# A minibinder against a Haloferacaceae response regulator receiver domain

The starting design is a 63-residue minibinder that lays its second helix across a response regulator receiver domain-containing protein from Haloferacaceae. All structures and effects described here are predictions from a structural model, plausible but unverified.

Target: MAEDPPTVLVVEDEEAVVEAYAMWLSDVADVRTATGGREALQLVDGDVDAVLLDRRMPDLSGDETLAEIRERGFDCRVAMVTAVDPAVDVDGVNASFDTYLTKPVTKEEIVDAVGELLERPIRDGADGG

Starting binder: PSYYSKEEKKEIIKEVREIFKENGIDEDDFLQFVIYFYEVSKEDPENVRRKLIKYLLKLLKKR

At one end of that helix, binder Asp28, Leu31, Gln32 and Ile35 surround target Trp24. Further along, binder Tyr36 and Glu39 rest against target Pro104, and binder Lys42 reaches the target's acidic Glu12, Asp13 and Asp54. Each mutant is made from, and compared with, the best binder so far, called the incumbent.

## The middle of helix 2

The binder bearing p.Glu39Ala is predicted to perform like the incumbent, which stays. Glutamate lies against target Lys103 and Pro104. Alanine reaches only Lys103, while binder Ile35 picks up Pro104. The long acidic side chain seems dispensable.

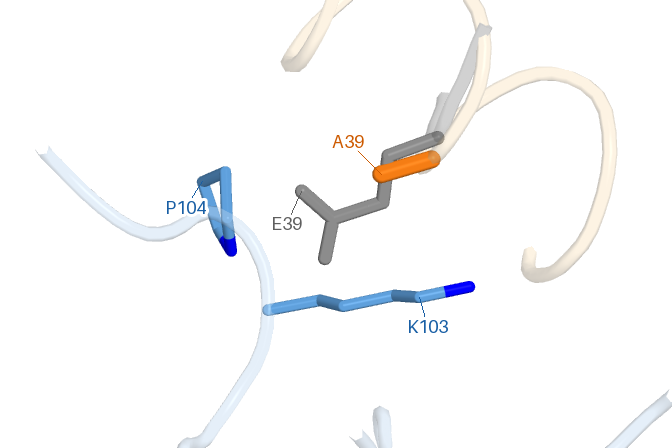
The p.Glu39Ala site beside target Lys103 and Pro104, with the old side chain gray, the new one orange and target residues blue. Throughout, dashed lines are the polar contacts of just the one model drawn; some don't hold up in repeat predictions, and the text doesn't count them.

In terms of binding, p.Ile35Val presumably makes the binder superior to the incumbent, and it is carried forward. Valine keeps isoleucine's contacts with target Tyr21 and Trp24 but gives up Ala20. A lost contact hardly explains a gain, though the smaller hydrophobic side chain may let the helix settle more comfortably.

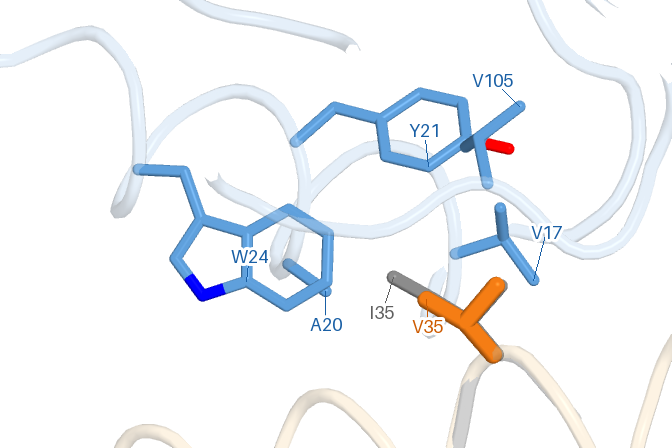
The p.Ile35Val site with target Ala20, Tyr21 and Trp24.

With p.Gln32Leu, predicted binding worsens sharply, and the mutation is dropped. Leucine still meets target Trp24 and Thr106 but cannot make glutamine's hydrogen bond to the target's Val105 backbone. Binder Lys42 also loses its salt bridges, so that hydrogen bond may help position the whole helix.

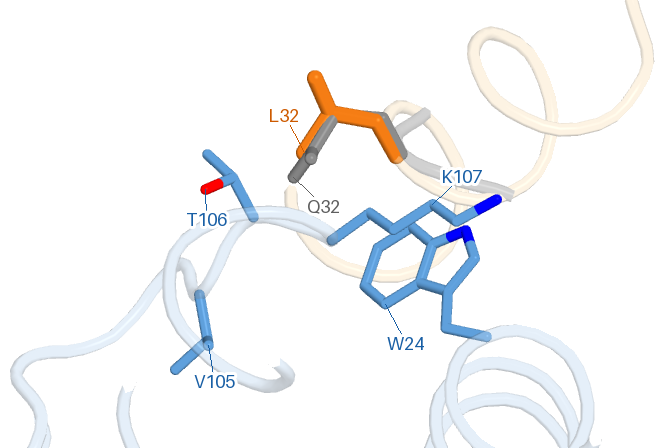
The p.Gln32Leu site with target Trp24, Val105 and Thr106.

Carrying p.Gln32Leu, p.Tyr38His, p.Glu39Gln and p.Glu43Arg, the binder forms a much weaker modelled interaction than the incumbent. The bond to target Val105 disappears again. Binder His38 gains a hydrogen bond to target Glu14 but leaves Ala16, and binder Gln39 leaves target Pro104. Binder Arg43 puts a like charge near target Arg56, where the incumbent's glutamate forms a salt bridge. The leucine alone could account for the decline.

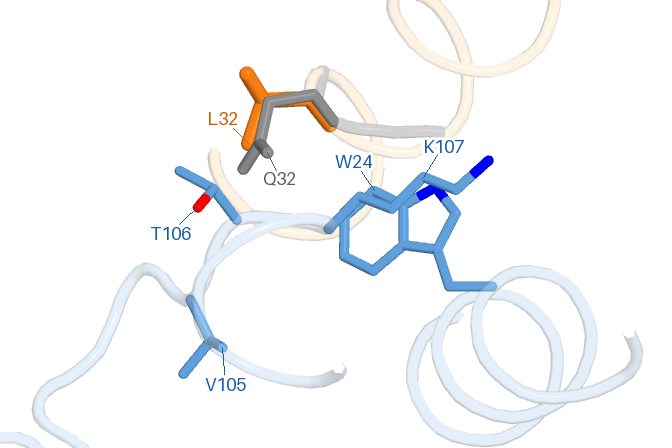
The p.Gln32Leu site in this combined mutant, with target Trp24, Val105 and Thr106.

## Along helix 2 to the charged end

Here p.Glu27Val, p.Leu31Ile, p.Tyr36Phe and p.Glu43Gln are examined together. Predicted binding is greatly diminished, and none is kept. Binder Ile31 and Phe36 keep their predecessors' partners, but Val27 and Gln43 make no lasting contact. Binder Asp28 loses its hydrogen bond to target Trp24, and binder Lys42 its links to target Asp54 and Arg56. No single mutation can be blamed.

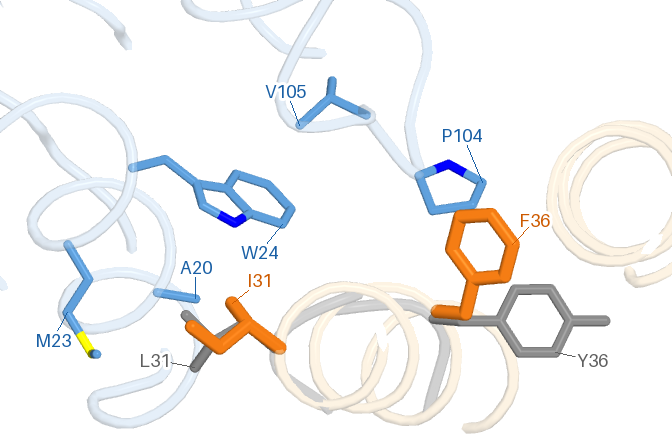
The p.Leu31Ile and p.Tyr36Phe sites with target Ala20, Met23, Trp24 and Pro104.

The binder bearing p.Glu39Asp is expected to do about as well as the incumbent, which remains. Aspartate is one methylene shorter yet keeps the charge and both target neighbours, Lys103 and Pro104.

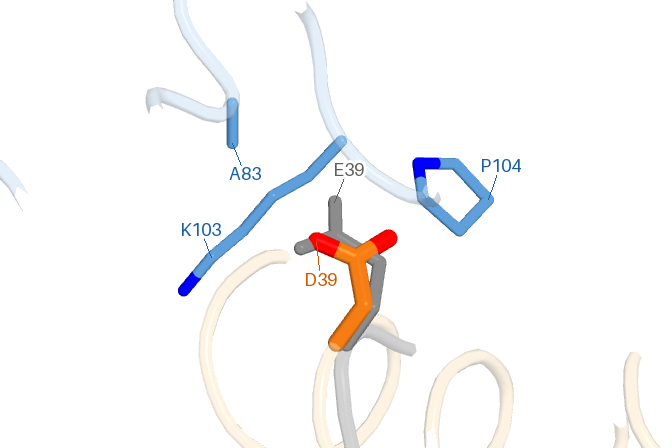
The p.Glu39Asp site with target Lys103 and Pro104.

On its own, p.Glu43Arg presumably leaves binding on par with the incumbent, and it is not adopted. Reversing the charge removes the salt bridge to target Arg56 while preserving contact with target Ala83. That bridge apparently contributes little.

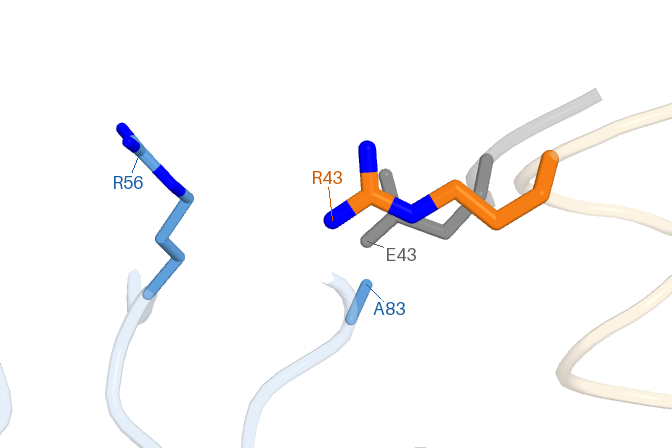
The p.Glu43Arg site with target Arg56 and Ala83.

Next comes p.Lys42Asn, and predicted binding worsens. The incumbent's lysine forms salt bridges with target Asp13 and Asp54 and a hydrogen bond to the Arg56 backbone. Short, neutral asparagine makes no lasting contact, and binder Glu43 disengages too. This acidic patch seems to need both reach and positive charge, so lysine stays.

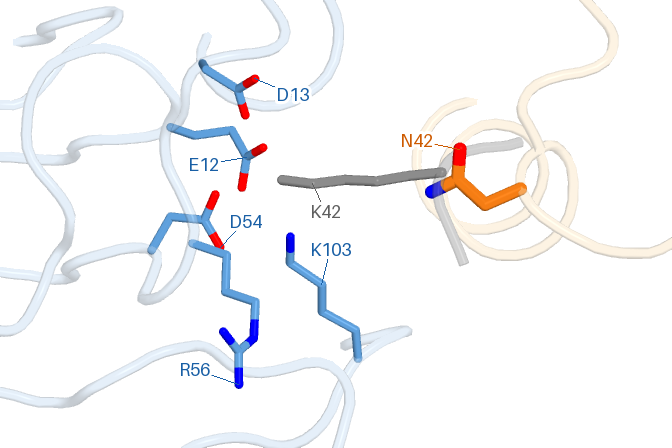
The p.Lys42Asn site with target Asp13, Asp54 and Arg56.

Carrying p.Glu27Leu, p.Leu31Ile, p.Tyr36Ile and p.Lys42Tyr, the binder is predicted to interact more weakly than the incumbent. The first three keep their target partners, but binder Tyr42 abandons the acidic patch and only grazes target Ala83. Binder Glu39 gains a hydrogen bond to target Tyr21, while binder Asp28 loses its bond to target Trp24. Removing the lysine is a plausible cause, though it is not isolated here.

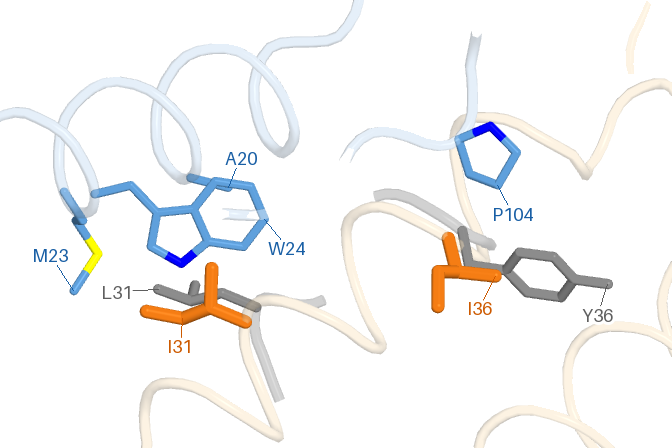
The p.Leu31Ile and p.Tyr36Ile sites with target Ala20, Met23, Trp24 and Pro104.

## The rim of the interface

Here p.Lys9Arg, in helix 1, is examined. Computed binding is diminished by it, so it is discarded. Lysine only brushes target Glu14, whereas arginine forms a salt bridge with it. The contacts do not explain the decline.

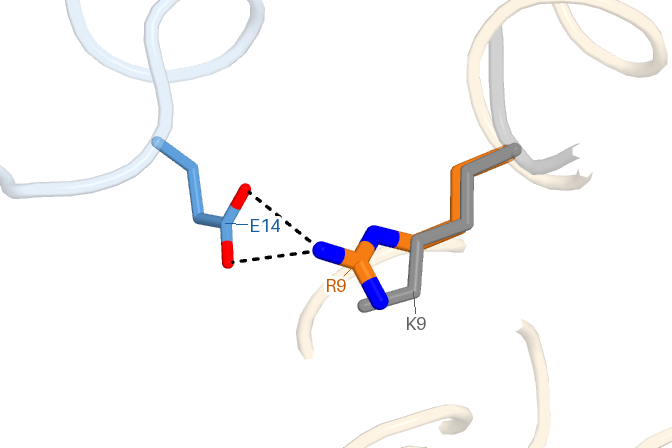
The p.Lys9Arg site with target Glu14.

The binder bearing p.Glu27Gln, p.Asp28Tyr, p.Leu31Phe and p.Glu43Arg is predicted to fall far below the incumbent. Binder Gln27 and Tyr28 lean on target Met23, and binder Phe31 extends to target Glu19. However, tyrosine forfeits aspartate's salt bridge to target Lys107 and hydrogen bond to Trp24, and binder Tyr36 leaves target Pro104. Since p.Glu43Arg alone is tolerated, the added bulk or lost charges around position 28 are likelier causes.

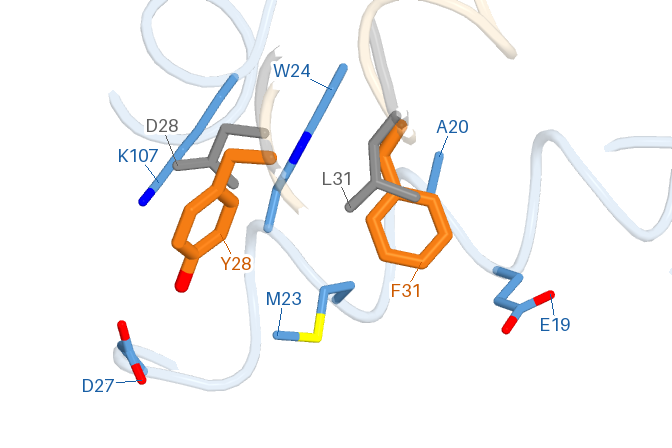
The p.Asp28Tyr and p.Leu31Phe sites with target Glu19, Met23, Trp24 and Lys107.

For binding, p.Glu27Trp presumably makes the binder inferior to the incumbent, and it is set aside. Tryptophan rests on target Met23, which glutamate scarcely reaches, while distant binder Glu43 leaves target Ala83. The large ring may tilt the helix slightly.

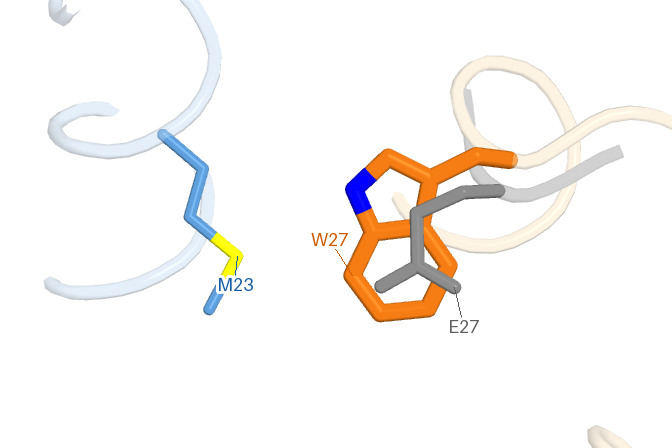
The p.Glu27Trp site with target Met23.

## The surface around target Pro104

With p.Phe37Leu, p.Glu39Asp, p.Val40Trp and p.Glu43Ile together, predicted binding improves, and this mutant becomes the incumbent. Binder position 37 stays clear of the target. Binder Trp40 reaches target Pro104, which valine does not, and binder Asp39 adds a hydrogen bond to the target's Val105 backbone. Binder Ile43 trades the salt bridge with target Arg56 for a seat against Ala83, Lys103 and Pro104. Binder Asp28 and Lys42 each lose a hydrogen bond. Greater hydrophobic cover over the proline plausibly outweighs these losses, but no mutation can be credited individually.

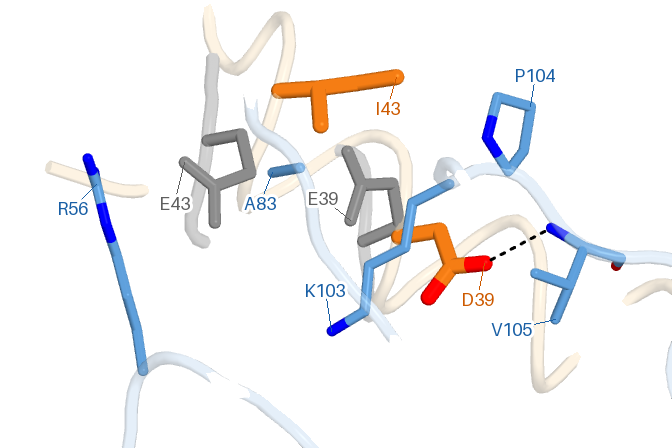
The p.Glu39Asp and p.Glu43Ile sites with target Arg56, Ala83, Lys103, Pro104 and Val105.

Carrying p.Asp39Gln, the binder forms a modelled interaction that roughly matches the incumbent's, so aspartate stays. Glutamine retains the contacts with target Lys103, Pro104 and Val105 and adds a hydrogen bond to Tyr21. Meanwhile, binder Val35 leaves that tyrosine and binder Lys42 loses target Asp54, so gains and losses may cancel.

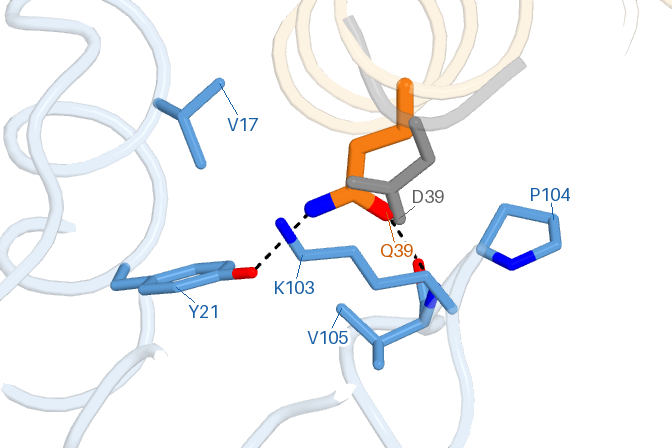
The p.Asp39Gln site with target Tyr21, Lys103, Pro104 and Val105.

Here p.Leu31Ile, p.Val34Thr, p.Tyr36Leu and p.Asp39Ala are examined. Predicted binding is severely diminished, and all are dropped. The original residues engage the target from Ala16 and Trp24 to Pro104 and Val105. The mutant cannot be placed reliably, so its contacts are unknown. Disturbing several footholds at once may be too much.

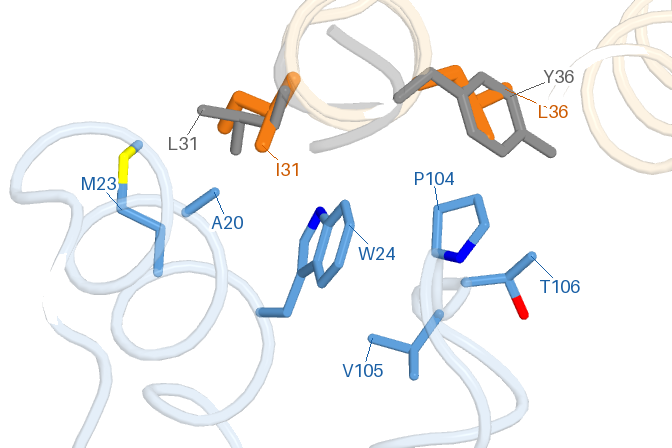
The p.Leu31Ile and p.Tyr36Leu sites with target Ala20, Met23, Trp24 and Pro104.

The binder bearing p.Tyr36His is predicted to perform like the incumbent, which stays. Tyrosine lies against target Pro104, whereas histidine only skims Pro104 and Val105. Binder Trp40 and Ile43 may already cover the proline well enough.

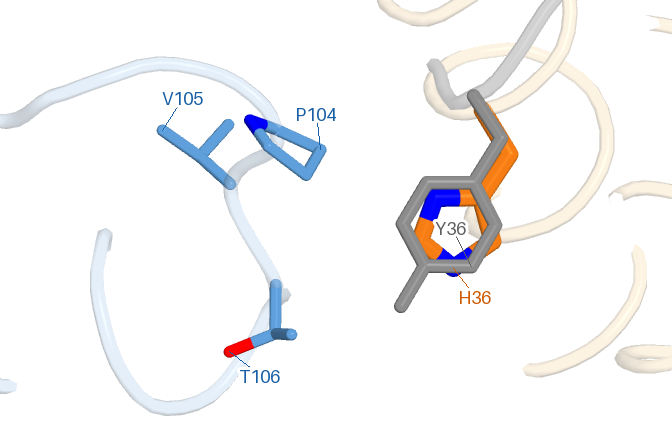
The p.Tyr36His site with target Pro104 and Val105.

## The resulting complex

The best design overall carries p.Ile35Val, p.Phe37Leu, p.Glu39Asp, p.Val40Trp and p.Glu43Ile. It is predicted to bind far better than the starting design, with a confidently modelled interface.

Final binder: PSYYSKEEKKEIIKEVREIFKENGIDEDDFLQFVVYLYDWSKIDPENVRRKLIKYLLKLLKKR

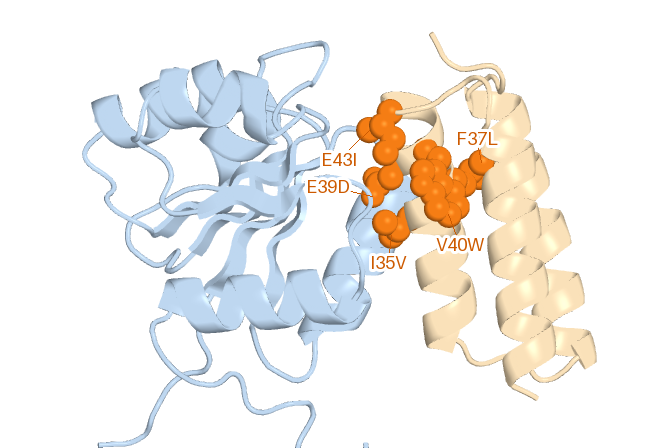
The whole final complex, with the target pale blue, the binder pale orange and side chains that differ from the start as orange spheres.

## What this target wants

The predictions favor a helix held by polar anchors on either side of a hydrophobic centre. The best-supported anchors are binder Gln32, hydrogen-bonded to the target's Val105 backbone, and binder Lys42, whose long, positive side chain reaches target Asp13 and Asp54. Between them, compact valine is preferred to isoleucine at binder position 35, against target Tyr21 and Trp24.

Hydrophobic cover over target Pro104, from binder Trp40 and Ile43, also appears useful, although these arrive as part of a group. Binder Asp28, Leu31, Val34 and Tyr38 are sensible to keep, though none is tested alone. Position 39 accepts varied side chains, and position 36 tolerates histidine.

The predictions argue against replacing either anchor with a side chain that cannot make its polar bonds, and against aromatic bulk near target Met23. They also warn against judging a mutation by added contacts: even a new salt bridge at the rim can accompany weaker predicted binding.